The target was an ArsR family transcriptional regulator from a Candidatus Lokiarchaeota archaeon.

Target sequence: MSKEDTFDTEIEKLEEEIVDFLLNKSYFFAGQKTPFAIIKVYFLTRRDLTQEMIKKLTGLSRGTISQELKKLIDAKVIRKNKVSSTGEITYTLDSVEFAFIHAFYNAQKDLVDFDKELAELKADIEKNLNDINDLNGFDEINQIVNLFSLSMPFTLGLYKMLEEELRELKNKRS

Starting minibinder sequence: NEEAEREINILLWEALDLIQEAAVATFLGGLQAHISGKRDPLDVIEELYEEAAEELEEILEKIREIADEDN

The predicted pose of the binder on its target:
């Protein structure tokens, strides 16, 4: 069995950075039906919700609901409202247009930050190429980095299409 | 009016979700092409981008229609 069956340590570190990027960049995985997205949709239809109402509508645990409500408040999608007649805190959609604009620019910023980090990683690979190009796992990791680089301009282009529509909507409304 | 603004907002969120899904799909499509060796990854990425761009434009056209009717 050759050493080629396992990655060398330096390549494993690069793999860990890529895996961490993928797991921590909410932008790449935000298209799944997450508790965050599901709760957000109910605020569009209901406007005002308590944790008990959210639990009945979604089936999520109270711990999950509490965590996602905190994220929605931090993102300024909802705010705490007055206490209901039963003593429960009511959460209210803060501003539909503001919430979308905030979410859009956060997603765009995450993508731009990822593109910058990707460019830095490619530069580090090129700087050290002679030292690392024959290590086990290099070809696999380098190709993943290259595939991200190839796809990035297209994704940025889609964001640009939506951004231009937002500008047109704002101009028609002013 | 409130109904038109609500419809536009729903479509805007759908557009954002589509873009994020397309980002994942184009990367995974490129990776699958690379692993299989049967197709050039760039060709697959471009095809998936073109599909996503067409779907996005359809959503944007609906937004424009609602916005024009409201005005």
């Amino acid at each position: 069995m050759s050493k080629e069956d396992t990655f060398d340590t330096e390549i494993e570190k690069l793999e860990e950075e890529i895996v961490d990027f993928l797991l921590n960049k909410s932008y790449f995985f935000a298209g799944q039906k997450t508790p965050f997205a599901i709760i957000k949709v109910y605020f569009l239809t209901r406007r005002d919700l308590t944790q008990e109402m959210i639990k009945k509508l979604t089936g999520l645990s109270r711990g999950t609901i509490s965590q996602e409500l905190k994220k929605l408040i931090d993102a300024k999608v909802i705010r705490k409202n007055k206490v209901s007649s039963t003593g429960e805190i009511t959460y209210t959609l803060d501003s539909v247009e503001f919430a979308f604009i905030h979410a859009f620019y956060n997603a765009q910023k995450d993508l731009v930050d990822f593109d910058k980090e990707l460019a830095e990683l490619k530069a580090d690979i090129e700087k050290n190429l002679n030292d690392i190009n024959d290590l086990n796992g290099f070809d696999e990791i380098n190709q993943i980095v290259n595939l991200f680089s190839l796809s990035m301009p297209f994704t940025l282009g889609l964001y640009k299409m939506l951004e231009e529509e937002l500008r047109e909507l704002k101009n028609k409304r002013s | 009016n409130e109904e038109a603004e609500r419809e536009i907002n729903i479509l805007l969120w759908e557009a954002l979700d589509l873009i994020q899904e397309a980002a994942v799909a184009t990367f995974l499509g490129g990776l699958q092409a690379h692993i299989s060796g049967k197709r050039d990854p760039l060709d697959v990425i471009e095809e998936l981008y073109e599909e996503a761009a067409e779907e996005l434009e359809e959503i944007l056209e609906k937004i424009r229609e609602i916005a024009d009717e409201d005005n």

All structures and binding outcomes here were predicted by computation, and none was measured.

Trial 1 introduced L12M, W13F and Y49L into the starting design and gave a large predicted loss. The binder's Trp13 had reached the target's Ala103, whereas the smaller Phe13 met Leu44 instead. Met12 added target Leu162, Leu49 gave up target Leu158, and the binder's Leu42, Ile45 and Glu46 came away from target Phe154, suggesting looser packing along the second helix.

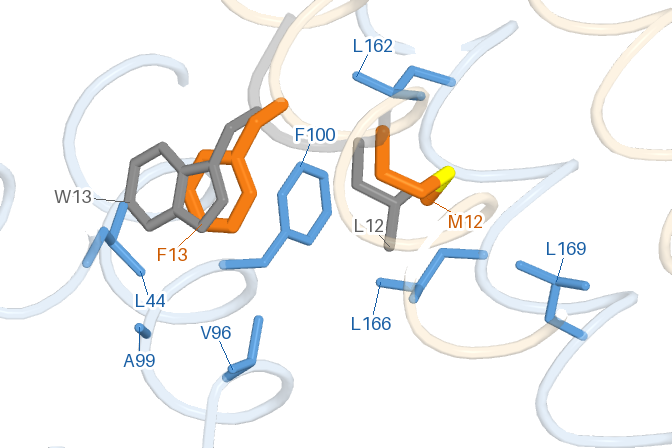
W13F and L12M, with old side chains in gray, new ones in orange, and target residues including Phe100 and Leu162 in blue. These views use one predicted model apiece and draw its polar contacts as dashes; the text follows the consensus of the predictions, so the two can differ.

Trial 2 combined H34S, L42I, E46D and Y49M and left predicted binding about the same. Ser34 preserved the hydrogen bond to target Gln143, while Asp46 only grazed target Phe154. Among their target partners, Ile42 exchanged Phe154 for Leu150 and Met49 exchanged Leu158 for Thr155. These trades may have balanced, and the starting design remained the running best.

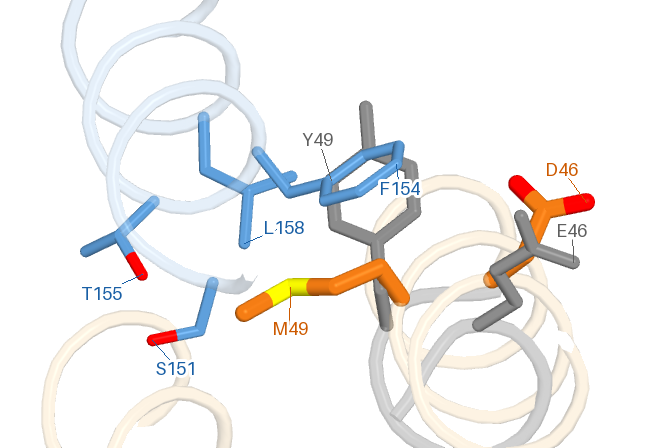
Y49M and E46D beside the target's Phe154, Thr155 and Leu158.

In trial 3, R6A, A23G and L28E produced a predicted gain. The binder's Arg6 had hydrogen-bonded to the backbone of target Leu44 but sat near the positive target Arg47, so relief of charge repulsion may have outweighed the lost bond. Gly23 gave up alanine's packing against target Phe28 and Thr155, position 28 of the binder still had no stable contact, and binder Ala53 newly met target Met161. All three substitutions were carried forward.

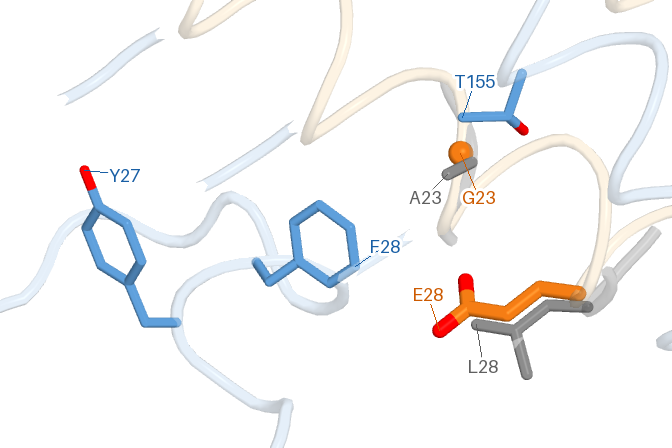
A23G and L28E with the target's Tyr27, Phe28 and Thr155.

Trial 4 made D17E, Q20F, V24K and Y49L, which together were expected to hurt greatly. Phe20 settled against target Ala107, which glutamine had only brushed, but neither Glu17 nor Lys24 found a steady partner. Leu49 lost target Leu158, and the binder's Leu42 and Ala53 separated from target Phe154 and Met161, respectively. The second helix again appeared less well seated.

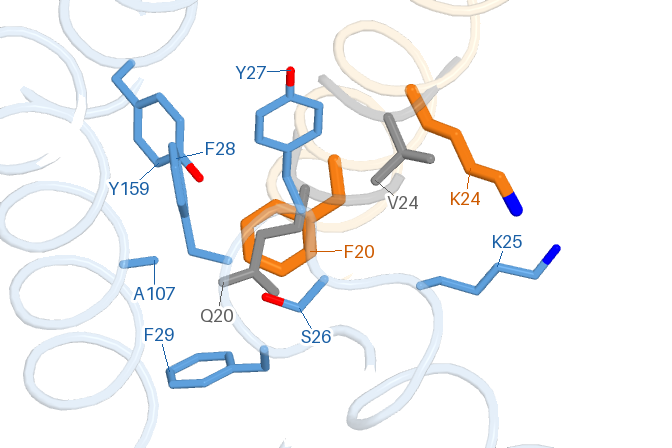
Q20F and V24K near the target's Tyr27, Phe29 and Ala107.

Trial 5, with L31F, H34A, Y49F and A52S, was predicted to be roughly neutral and was not kept. Phe31 retained target Leu147, and Ser52, like alanine, only skimmed target Leu158. Phe49 covered target Phe154 and Leu158 as tyrosine had, while Ala34 lost the hydrogen bond to target Gln143. Neither that bond nor the tyrosine hydroxyl seemed essential.

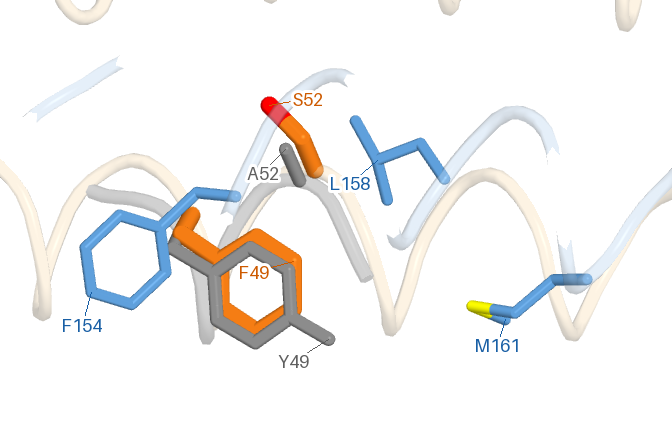
Y49F and A52S alongside the target's Phe154, Leu158 and Met161.

Trial 6 brought together T26I, I45M, E46R and Y49F for a predicted gain. Where Thr26 had made only glancing contact, Ile26 packed against target Ser151 and Phe154. Met45 kept those same partners and extended to target Leu147 and Leu150, while Arg46 and Phe49 preserved their predecessors' contacts. The binder's Leu42 also picked up target Leu150, and its Ala52 closed onto target Leu158. Fuller coverage of this largely nonpolar helix probably contributed, though no substitution was isolated. This design became the running best.

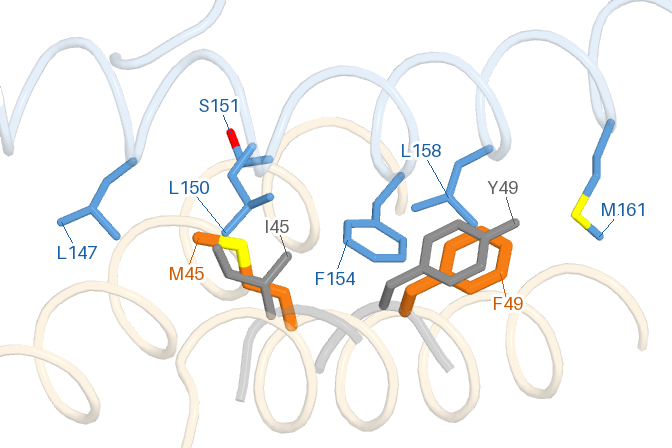
I45M and Y49F against the target's Leu147, Leu150, Phe154 and Leu158.

In trial 7, N9K, W13I and A52Y led to a predicted loss. Lys9 added target Glu97, but Ile13 held only target Phe100, and target Ala103 lost contact with both binder position 13 and binder Leu16. Tyr52 hardly touched target Leu158, where alanine had fitted closely. The weakened nonpolar packing offered a plausible explanation.

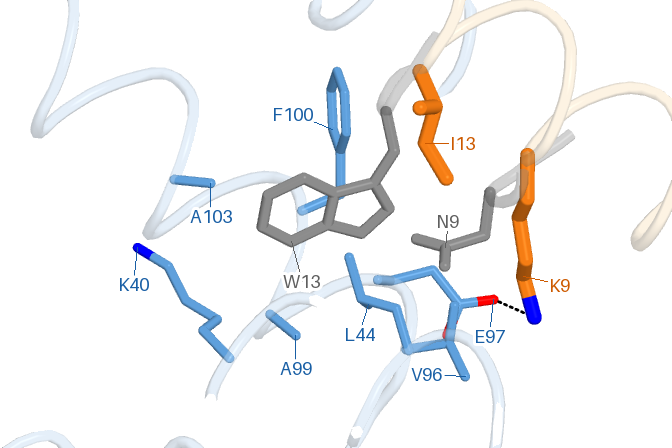
W13I and N9K with the target's Val96, Glu97, Phe100 and Ala103.

Trial 8 tested E5Y, N9T, F27Y and R46E, with little predicted change. Tyr5 traded a salt bridge with target Arg173 for packing and a backbone hydrogen bond at target Glu97, also removing a like-charge pairing there. Thr9 stayed on target Val96, and Tyr27 lost target Phe28. Glu46 lay against target Phe154 as arginine had, suggesting that charge mattered little there. The running best was unchanged.

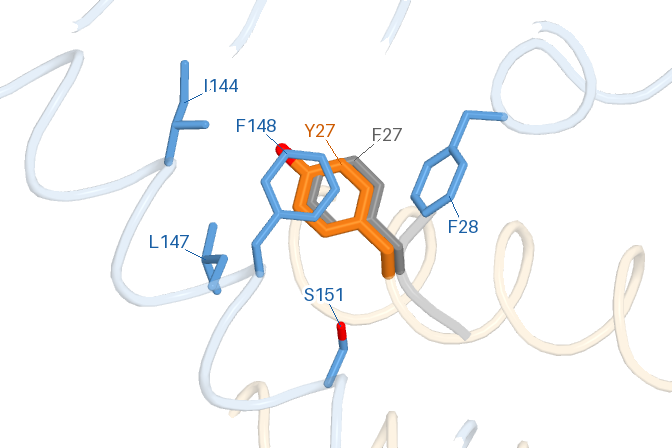
F27Y among the target's Phe28, Leu147 and Phe148.

The substitutions of trial 9, N9D, W13I, Q20R and F49Y, were expected to hurt. Asp9 and Tyr49 kept the existing contacts, and Arg20 reached target Ala30. Ile13 touched target Leu44 but left Phe100 and Ala103, making removal of the broad tryptophan ring a likely contributor.

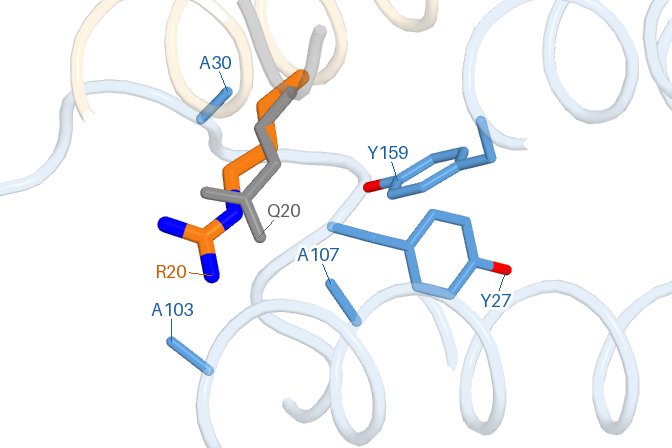
Q20R near the target's Tyr27, Ala30 and Ala107.

Trial 10 applied E5R, I19V, L31N and A52E, and predicted binding held about level. Arg5 replaced the salt bridge to target Arg173 with a like-charge pairing, Asn31 stayed on target Leu147, and Glu52 loosened from target Leu158. The shorter Val19 lost target Leu162, but binder Leu16 took up that residue in place of target Tyr159, perhaps compensating. The substitutions were not retained.

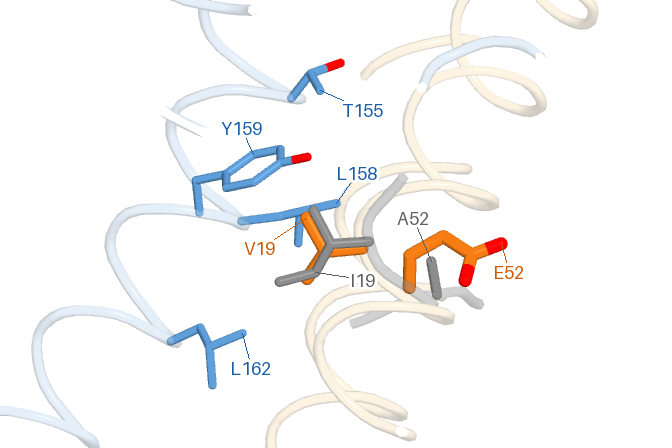
I19V and A52E beside the target's Leu158, Tyr159 and Leu162.

With L12F, F27L and R46M, trial 11 showed a large predicted loss. Phe12 added target Leu162 and Glu165, yet binder Ile63 lost target Leu169, as though the ring had crowded a site suited to leucine. Leu27 gained target Ser151 but surrendered Phe28 and Leu147, which the aromatic ring had spanned. Met46 remained on target Phe154.

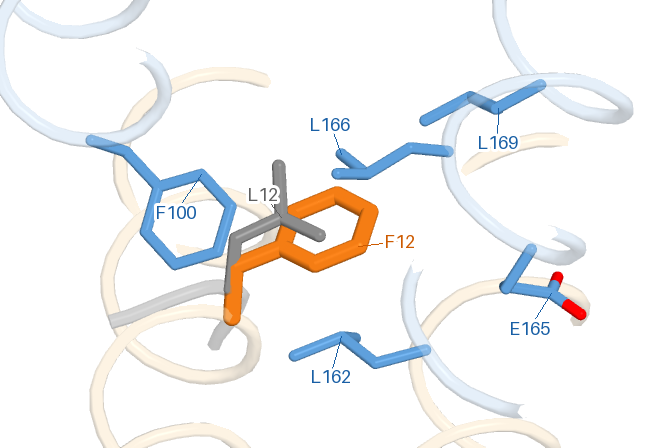
L12F among the target's Phe100, Leu162, Glu165, Leu166 and Leu169.

Trial 12 comprised E5W, W13V, I26Q and M45F and resulted in a predicted loss. Trp5 exchanged its position's salt bridge for packing against target Leu169 and Arg173, and Phe45 kept methionine's partners. However, Val13 scarcely reached target Phe100, and Gln26 hydrogen-bonded to target Thr155 instead of covering Ser151 and Phe154. The new polar bond apparently did not repay the lost packing.

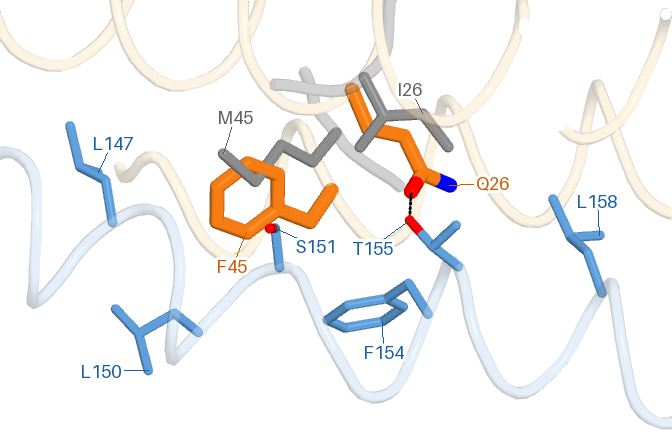
M45F and I26Q with the target's Leu150, Ser151, Phe154 and Thr155.

In trial 13, N9R, R46I and L60T were together expected to hurt. Arg9 still met target Val96, and Ile46 still met target Phe154. The smaller, more polar Thr60 kept target Glu165 but lost leucine's contact with target Met161, the most visible candidate for the decline.

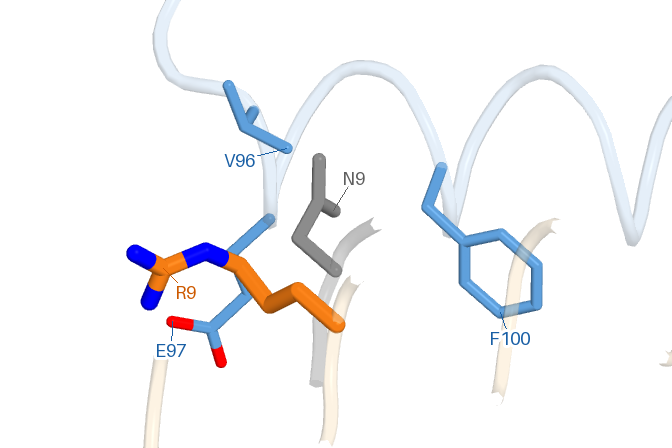
N9R beside the target's Val96, Glu97 and Phe100.

Trial 14 introduced L12Y, I19W, R46Q and F49W, and the predicted loss was large. The binder could not be placed reliably, so its new contacts were unknown. Leu12 had nestled against target Phe100, Leu166 and Leu169, and Ile19 against target Leu158, Tyr159 and Leu162. Bulky rings may have overfilled these sites.

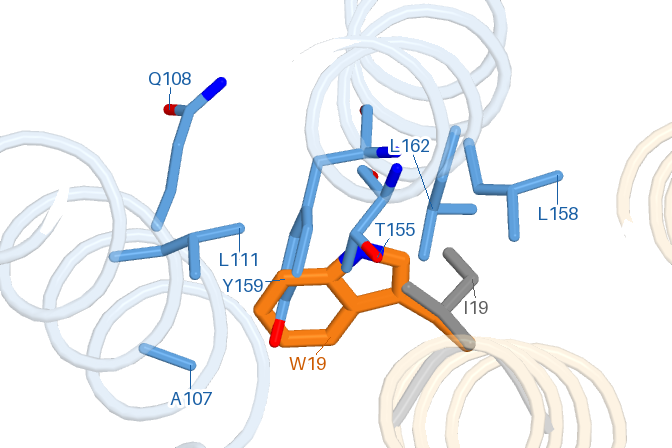
I19W, with the variant laid onto the earlier design's pose, near the target's Leu158, Tyr159 and Leu162.

Trial 15 made E5A, L42V, F49L and A52V, giving a predicted loss. Ala5 lost the salt bridge, Val42 fell short of firm contact with target Leu150 and Phe154, and Val52 stayed on target Leu158. Although Leu49 retained target Phe154 and Leu158, the binder's Ile26, Met45 and Arg46 all shed contacts. Smaller branched side chains may have supported the surrounding packing less well.

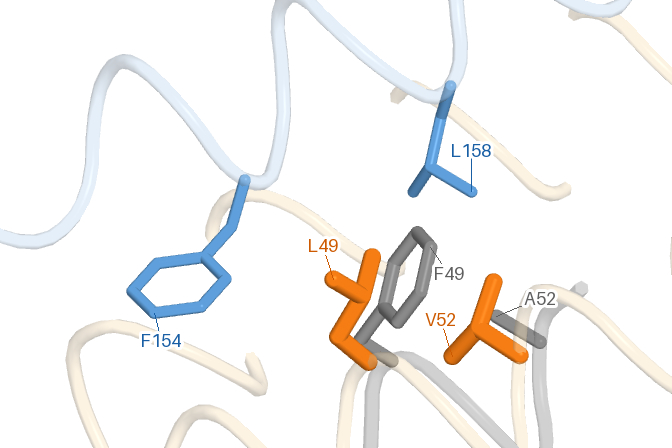
F49L and A52V against the target's Phe154 and Leu158.

In trial 16, E5D, G23A and F49Y made no appreciable predicted difference and were not adopted. Asp5 kept the salt bridge to target Arg173, Ala23 rested on target Thr155, and Tyr49 matched phenylalanine's contacts. Because two of these substitutions restored starting residues, Gly23 and Phe49 seemed unlikely to have driven the earlier predicted gains.

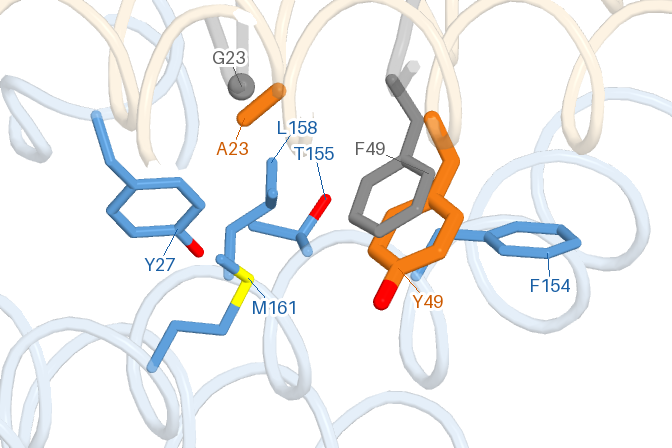
F49Y and G23A with the target's Phe154, Thr155 and Leu158.

Trial 17 combined N9V, W13M and F49L, a set expected to hurt substantially. Val9 stayed on target Val96, while Met13 kept target Phe100 but exchanged Ala103 for Leu44. Leu49 held its own partners, yet binder Ile26 again lost target Ser151 and binder Met45 lost target Leu147. Removing both aromatic rings probably weakened separate parts of the interface.

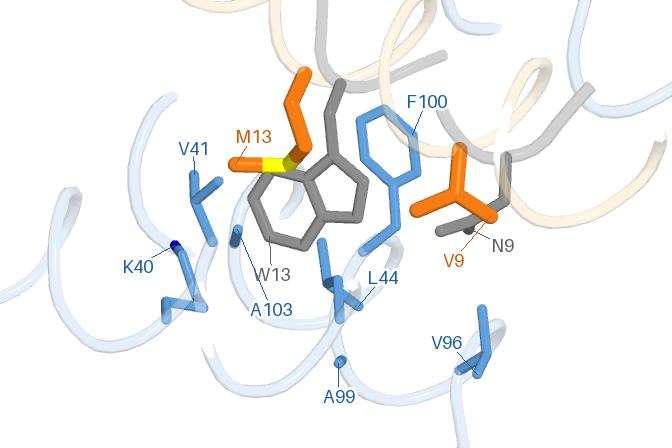
W13M and N9V near the target's Leu44, Val96, Phe100 and Ala103.

Trial 18 tested E5T, W13R, D40E and M45I and returned a large predicted loss. Thr5 lost the salt bridge, and Glu40, in the binder's loop, made no lasting contact. Arg13 put a charge against target Phe100 and missed Ala103. Ile45 no longer reached target Leu147, and binder Ile26 left target Phe154, so poorer nonpolar coverage was a likely cause.

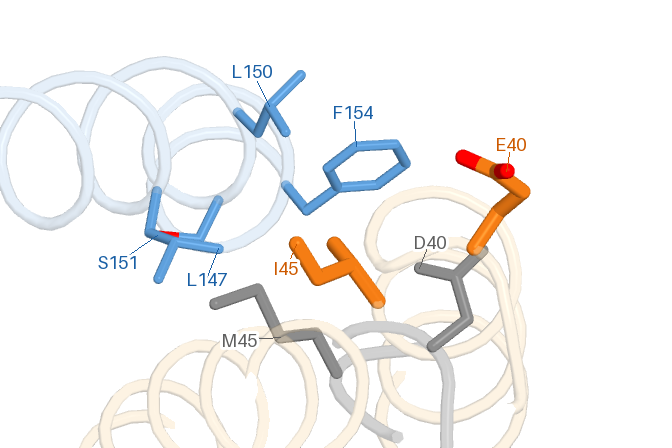
M45I and D40E with the target's Leu147, Leu150, Ser151 and Phe154.

The best design overall came from trial 6 and carried R6A, A23G, T26I, L28E, I45M, E46R and Y49F. It was a predicted gain over the start, with a confidently modelled interface.

Final minibinder sequence: NEEAEAEINILLWEALDLIQEAGVAIFEGGLQAHISGKRDPLDVMRELFEEAAEELEEILEKIREIADEDN

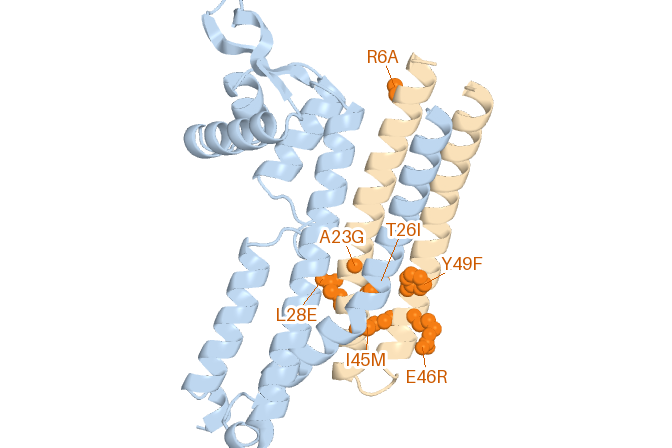
The final complex, with the target in pale blue, the binder in pale orange, and side chains that differ from the start as orange spheres.

The predictions favored a continuous, closely fitted nonpolar face across both binder helices, although substitutions were always grouped and individual roles remained inferences. On the first helix, they favored Trp13 over target Phe100 and Ala103, since every replacement lost Ala103 and accompanied a predicted loss. Medium aliphatic side chains at binder positions 12, 16 and 19 suited the target surface around Phe100, Tyr159 and Leu162, and an aromatic ring at binder position 27 suited target Leu147 and Phe148. Along the target helix from Leu147 to Met161, the favored binder residues were a nonpolar Ile26, a long Met45, Leu60, and phenylalanine or tyrosine at position 49, where methionine was also tolerated.

Binder positions 5, 31, 34 and 46 accepted varied chemistry, suggesting that individual polar bonds counted for less than packing. The predictions argued against replacing the binder's Trp13, enlarging its Leu12, or placing leucine at its position 49, and more tentatively against a large ring at binder position 19 or a positive charge at binder position 6, beside the target's Arg47.